The site on this target, a DUF2853 domain-containing protein from Pseudomonadota, mixes exposed nonpolar side chains with acidic and basic ones on a mostly helical surface. A binder has to cover the greasy parts without burying an unpaired charge or bringing like charges together. All structures and binding changes described here come from a computational model, and none has been measured.

The target sequence is: MADVIQVIEDVKKYDANVDEQLVTSIFRSLGPVVYNRDTRYVACSDPYELEMIRDGFLSRQLNIKLSKKELDDVLQETCQQMADSHMKLRVTFYYLLVTRFNKQSHF

The starting binder, a 114-residue nanobody, is: QVQLVESGGGLVQAGGSLRLSCAASGSTFYIPLMGWYRQAPGKQRELVAAISRRGRTDYADSVKGRFTLSRDNAKNTVYLQMNSLKPEDTAVYYCNVDQGINYWGQGTQVTVSS

Structure prediction before any mutation:
């Protein structure tokens, strides 16, 4: 799909050696979220959005056992890593988290 | 955690209508996307429709103009109005919620006879 290729190009801004299979797997796992014009982006200014990613994606889906504070700090760092993108793609944001925590095997 | 309760499935003749409902309960404070998938025997599960918290909808091409998805945020409920039903719409319809992890309903059977 052209949308997956677009996302791979976006990830390359942050990882020159992008794992394209991982990007594709994350893209597919998100289903309709990646196609909806509201949900395909991460709103770093919305604390409820970040809380959802912390508790749902990081804690429950990826089974990361760090404290809430430690996970919140990583989310803020990831937001800062993508600070030059006004419209932060969710797949790119999730890819950076997956690679940071070495959770590729969950995809 | 989120629990999903689907209702409204059944048997209907071609050209008829059905209205599916899916109510979310539990940790429902923030649900960015709700929607419906369907799966016919021997086929892959496919998206039917999805609606964001702000009301932005997406529809599969095969249902555009016939199906309308709406969302009541106060009740955390989505409704799928299915009009002009065709035999190829026959499937199990699954409610889906994305809240950083996916939650799925148990499915409700829709059967469209000719």
């Amino acid at each position: 799909m052209a949308d997956v290729i677009q996302v791979i190009e976006d990830v390359k801004k942050y990882d020159a050696n992008v794992d394209e299979q991982l990007v594709t797997s994350i893209f597919r796992s998100l289903g309709p979220v990646v196609y909806n014009r509201d949900t395909r982006y991460v709103a770093c200014s919305d604390p409820y959005e970040l809380e959802m990613i912390r508790d749902g994606f990081l804690s429950r889906q990826l089974n990361i056992k760090l404290s809430k504070k430690e996970l919140d700090d990583v989310l803020q760092e990831t937001c800062q890593q993508m600070a030059d993108s006004h419209m932060k793609l969710r797949v790119t944001f999730y890819y950076l988290l997956v690679t940071r925590f070495n959770k590729q095997s969950h995809f | 955690q989120v629990q999903l309760v689907e209702s409204g499935g059944g048997l209907v003749q071609a050209g008829g209508s059905l209205r599916l409902s899916c109510a979310a309960s539990g940790s429902t404070f923030y649900i960015p996307l709700m929607g419906w998938y369907r799966q016919a025997p021997g086929k892959q599960r496919e998206l039917v429709a999805a609606i964001s918290r702000r009301g932005r909808t997406d529809y599969a091409d095969s249902v555009k103009g016939r199906f309308t998805l709406s969302r009541d945020n106060a009740k955390n409920t989505v409704y799928l109005q299915m009009n002009s039903l065709k035999p190829e719409d026959t499937a199990v319809y699954y409610c889906n919620v994305d809240q950083g992890i996916n939650y799925w309903g148990q499915g409700t059977q829709v059967t469209v006879s000719s």

Residues are numbered sequentially along each chain, not by an antibody scheme. Initially, CDR1 lies across the target's P32, V33, T39, Y48 and M52, CDR2 meets its N36, R37 and D38, and CDR3 reaches toward its R60 and Q61. Each round mutates the current lead and is compared with it.

The first round makes S52D in CDR2, where the serine hydrogen-bonds to the target's D38 and rests against it. Computed binding goes down sharply. The model finds no reliable pose, probably because a hydroxyl that can donate to D38 has become a carboxylate that repels it.

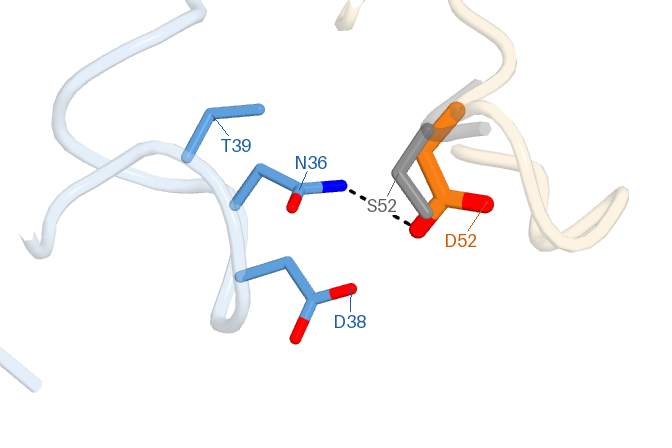
S52D beside the target's N36, D38 and T39, with the old side chain gray, the new one orange and target residues blue. In every panel, a dashed line is a polar contact in that particular model; the description keeps to bonds found in a majority of the models.

Next comes F29W/Y30F/P32L in CDR1. The binder's F29 touches the target's Y48, its Y30 the target's Y48, E49 and M52, and its P32 only M52. The combination is predicted to strengthen binding and becomes the current lead. W29 now meets the target's E51 and M52, F30 keeps the tyrosine's partners, and L32 spans the target's V33, T39, M52 and R90. Wider nonpolar coverage may outweigh the loss of a backbone hydrogen bond from the binder's G100 to the target's F57, though this round cannot apportion credit.

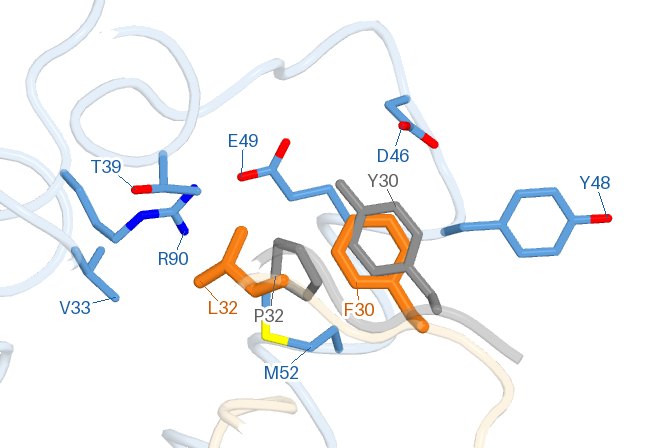
Y30F and P32L among the target's V33, T39, Y48, E49, M52 and R90.

Q99N shortens a CDR3 residue that only grazes the target's M52 and G56. Computed binding hardly moves, and Q99 stays. The asparagine still brushes M52, suggesting that neither amide contributes much.

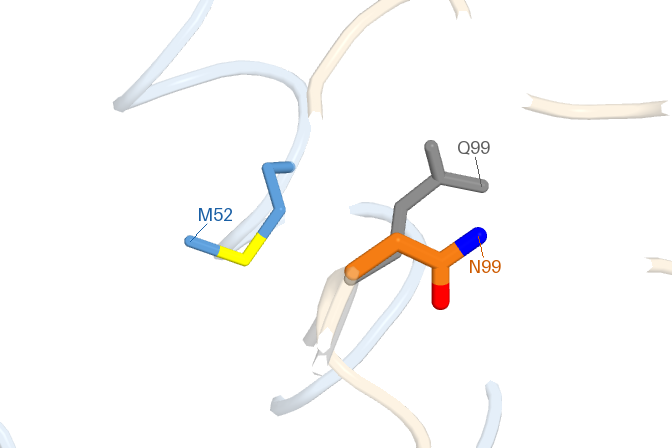
Q99N near the target's M52.

I101L replaces a CDR3 isoleucine lying against the target's G56, R60 and Q61. This is predicted to weaken binding greatly. Leucine retains only Q61, and the binder's L47 loses the target's P32. The isomers are similarly greasy, so the position of the branch probably matters in this pose.

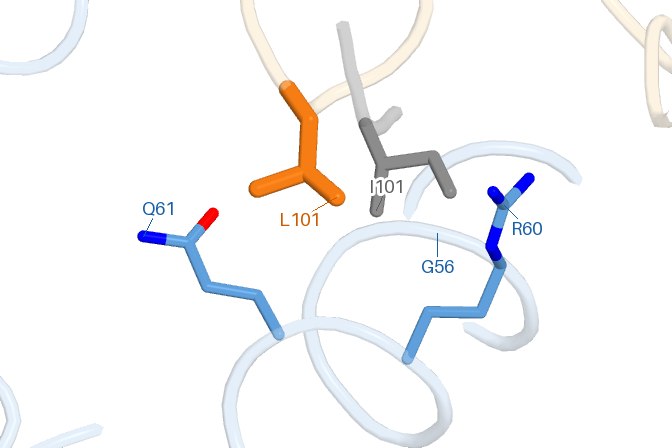
I101L with the target's G56, R60 and Q61.

L32F/R56V/G100A touches all three loops. L32 contacts the target's V33, T39, M52 and R90; R56 makes a backbone hydrogen bond to the target's N36 and sits near its R37; G100 skims the target around F57. Computed binding goes down, and the set is dropped. F32 keeps leucine's partners, V56 keeps the backbone bond and A100 scarcely reaches the target, but W29 and F30 rearrange their contacts. Extra bulk may be displacing CDR1, although no single mutation can be blamed.

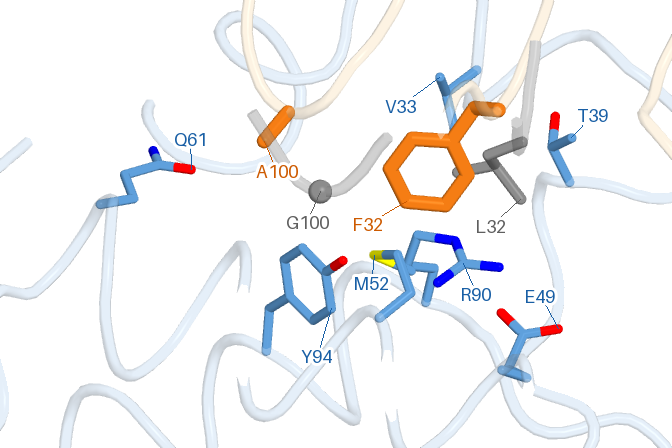
L32F and G100A with the target's V33, T39, M52, Q61 and R90.

L32E puts an acid in place of the same leucine, between the target's V33, T39, M52 and R90. Computed binding falls steeply. No dependable pose emerges. Although R90 offers a positive charge, the cost of stripping water from a carboxylate among nonpolar neighbours likely dominates.

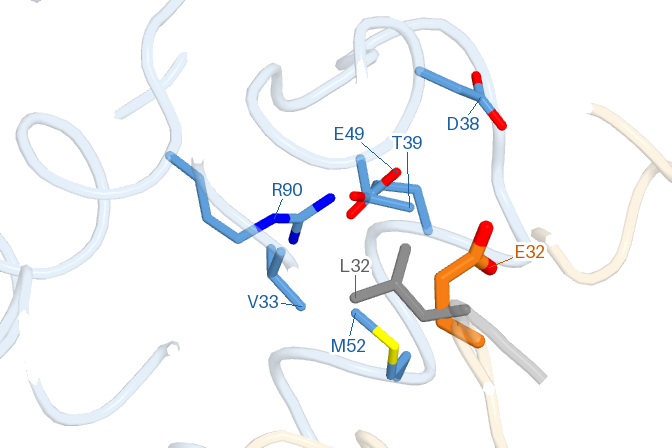
L32E amid the target's V33, T39, E49, M52 and R90.

F30M exchanges the ring that covers the target's Y48, E49 and M52 for a flexible chain. The model predicts much weaker binding. Methionine keeps Y48 and M52 but loses E49, and the binder's W29 leaves the target's E51 and M52. A flat ring may both fit better and steady the loop.

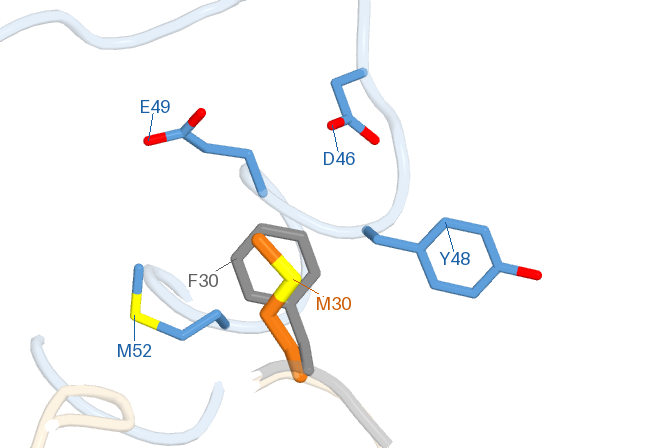
F30M next to the target's D46, Y48, E49 and M52.

W29H/G100N/I101T alters the tryptophan on the target's E51 and M52, the lightly touching glycine, and the isoleucine on the target's G56, R60 and Q61. Computed binding is about unchanged, so the current lead stands. H29 meets the target's Y48, N100 and T101 make no lasting contact, and F30 moves to the target's D55, G56 and R60. The relocated ring may compensate for the isoleucine, which would mean I101 is not essential in every arrangement.

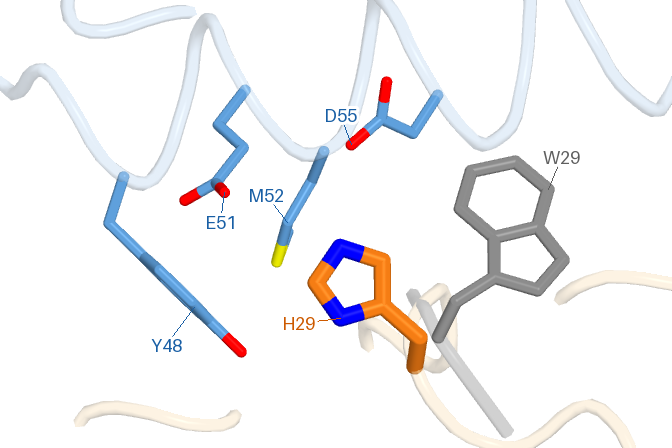
W29H near the target's Y48, E51, M52 and D55, with the old binder laid onto the new pose.

G55P changes a CDR2 glycine that just brushes the target's D38. It is predicted to weaken binding. Proline touches D38 equally lightly, so contacts offer no explanation; its ring may restrict a backbone shape that glycine allows.

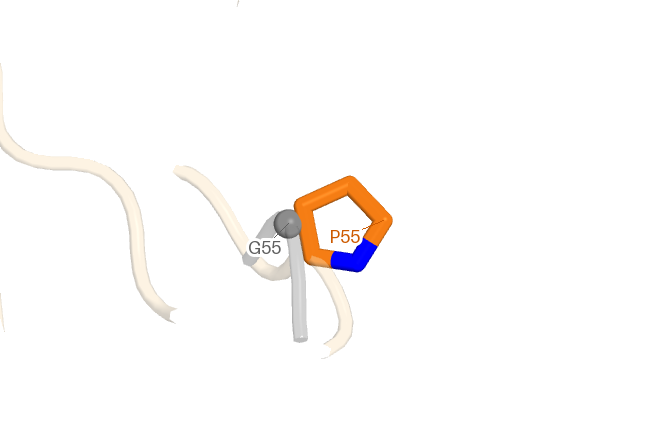
G55P, with no target residue close enough to be drawn.

R56S replaces the arginine that leans on the target's N36, bonds to it through the backbone and sits near the target's R37. Computed binding goes up, and S56 joins the current lead. Serine preserves the backbone bond and settles against R37. Relief of repulsion between the arginines is the likely reason.

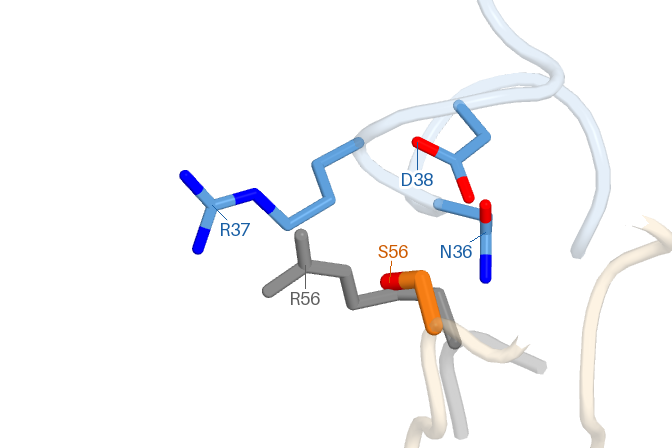
R56S beside the target's N36, R37 and D38.

D98Y changes a CDR3 aspartate that is barely in contact with the target's V33. The mutation is predicted to strengthen binding and is carried forward. Tyrosine lies against the target's L30, V33 and M52 and hydrogen-bonds to its Y94, while the binder's L32 gives up V33 and R90. A ring with a polar tip appears to suit this nonpolar patch better than a short acid.

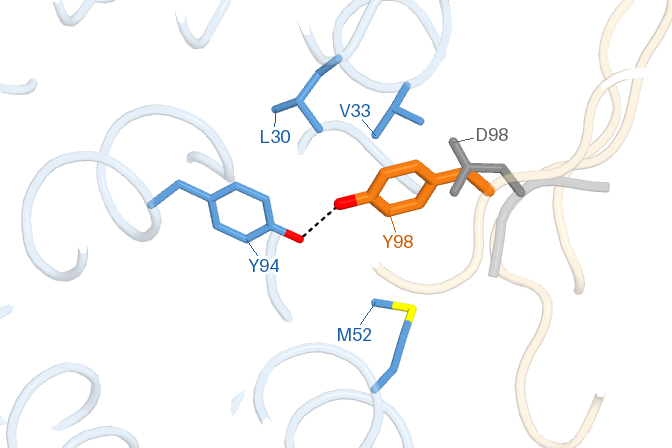
D98Y with the target's L30, V33, M52 and Y94.

A50K/Y98F/G100M mutates that tyrosine, with its bond to the target's Y94, along with an alanine grazing the target's P32 and the glycine near the target's F57. Computed binding drops heavily. The pose shifts: F98 loses the target's Y94 and M52, M100 rests on its R60 and Q61, and K50 still only grazes P32. The missing hydroxyl may matter, but so may the added charge and bulk.

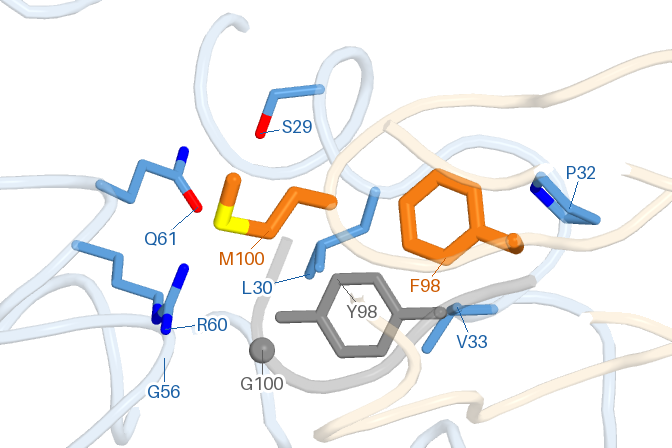
Y98F and G100M with the target's L30, P32, V33, R60 and Q61.

In L32T/L33M/G100D, the outgoing L32 contacts the target's T39 and M52, L33 covers its P32, V33, N36 and T39, and G100 makes only glancing contact. Together they are predicted to weaken binding severely. T32 loses M52, M33 loses the target's P32, and D100 hardly reaches the target. Thinner nonpolar coverage is a plausible cause, though the mutations cannot be separated.

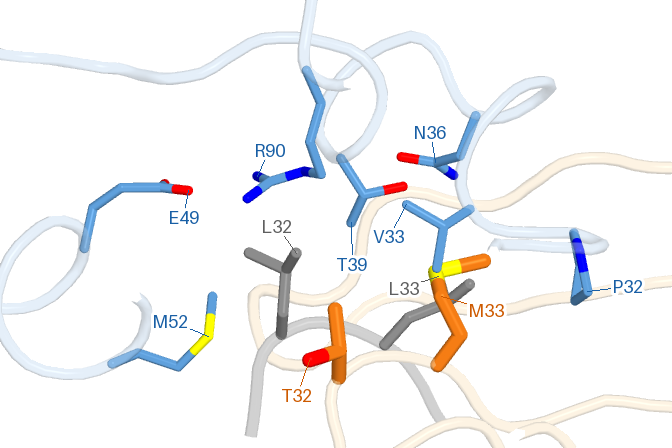
L33M and L32T among the target's P32, V33, N36, T39 and M52.

Y98L removes the ring that lies on the target's L30, V33 and M52 and bonds to its Y94. Computed binding goes far down. Leucine holds on to V33 alone, so hydrophobicity seems insufficient without tyrosine's reach and perhaps its hydroxyl.

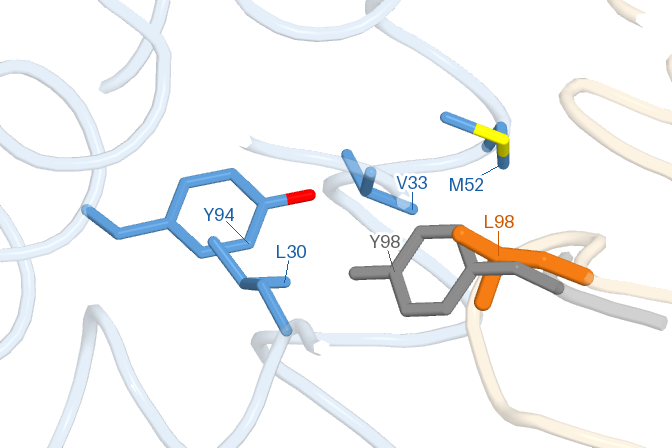
Y98L facing the target's L30, V33, M52 and Y94.

L32N substitutes an amide of similar size for the leucine on the target's T39 and M52. A large loss of binding is predicted. Asparagine touches the same residues, which points to chemistry: it probably gives up water without finding hydrogen-bond partners.

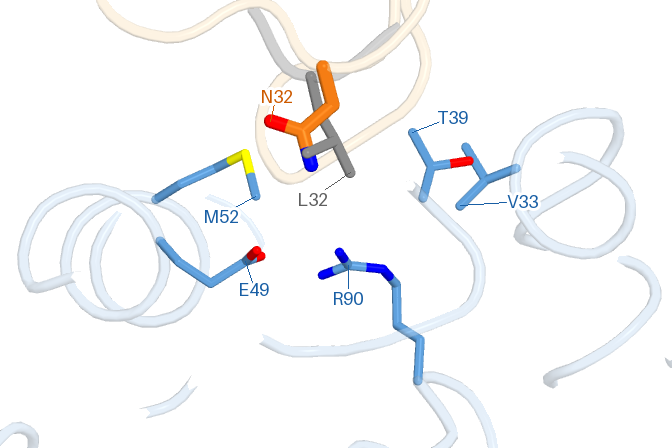
L32N near the target's V33, T39, M52 and R90.

S56H replaces the serine, which in the current lead hydrogen-bonds to the target's R37 and, through its backbone, to N36. Computed binding stays level, and serine is retained. Histidine keeps the backbone bond and trades the bond to R37 for one to the target's D38. The position seems to accept polar side chains of different sizes when they are largely uncharged.

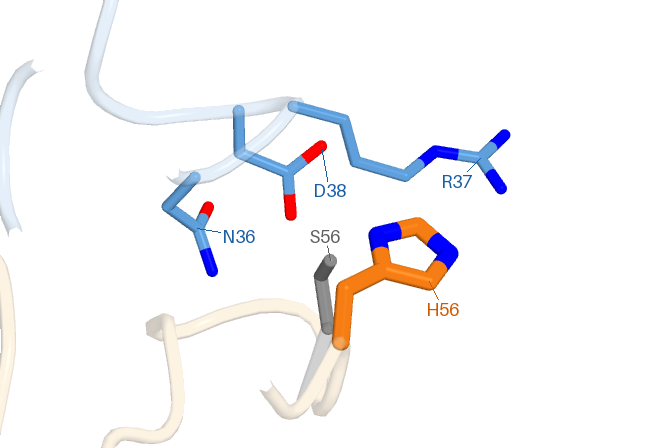
S56H beside the target's N36, R37 and D38.

L32P restores the starting proline where leucine touches the target's T39 and M52. Computed binding goes down markedly. Proline reaches only M52, apparently too short to bridge to T39. This isolates one of the early CDR1 mutations and supports leucine's value, at least in the current lead.

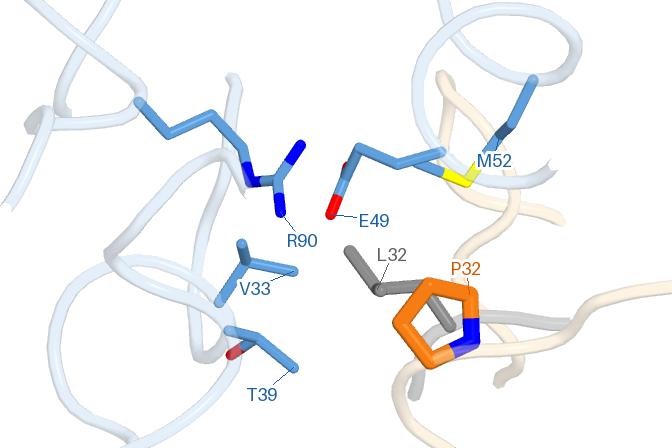
L32P with the target's V33, T39, M52 and R90.

G100Q adds a side chain where glycine skims the target's M52, G56, F57 and Q61. The model predicts weaker binding. Glutamine rests on Q61, but the binder's Q1, L47 and S56 lose their respective links to the target's R60 and P32 and the hydrogen bond to its R37. The side chain may nudge the whole nanobody out of place.

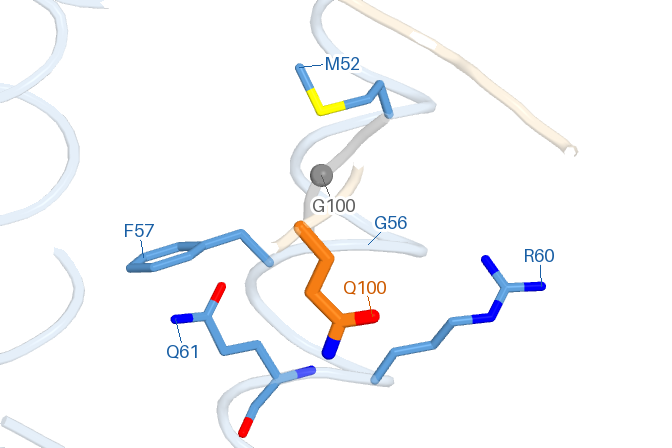
G100Q near the target's M52, G56, F57, R60 and Q61.

The best design overall carries F29W/Y30F/P32L/R56S/D98Y. It has a confidently modelled interface and is predicted to bind far more strongly than the starting nanobody.

Its sequence is: QVQLVESGGGLVQAGGSLRLSCAASGSTWFILLMGWYRQAPGKQRELVAAISRRGSTDYADSVKGRFTLSRDNAKNTVYLQMNSLKPEDTAVYYCNVYQGINYWGQGTQVTVSS

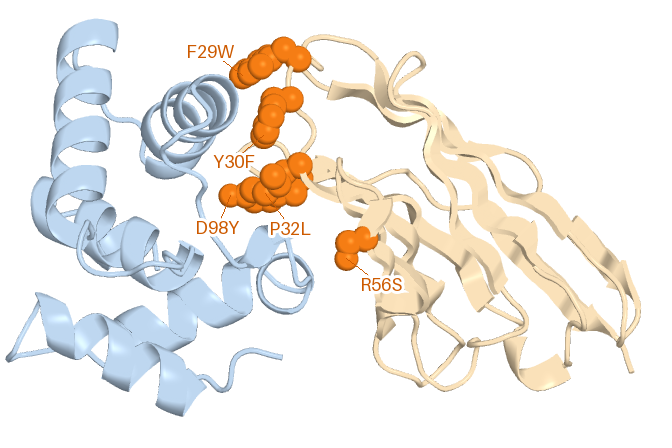
The whole final complex, with the target pale blue, the binder pale orange and side chains that differ from the start as orange spheres.

The predictions favor a binder that covers the target's nonpolar patch at L30, P32, V33 and M52 with closely fitting side chains. That means tyrosine at binder position 98, reaching the target's Y94, leucine at 32, bridging its T39 and M52, and an aromatic ring at 30, over its Y48. The binder's L33 also covers this patch, though it is never mutated alone. Against the target's G56, R60 and Q61, isoleucine at 101 is preferred to leucine.

Along the target's N36, R37 and D38, the predictions favor neutral polar residues: serine at binder position 52, and serine or histidine at 56. Glycine remains the safest choice at 55 and 100, while 99 accepts either amide. They disfavor an acid facing the target's D38, an arginine beside its R37, polar or charged side chains at binder position 32, and aliphatic replacements for the rings at 30 and 98.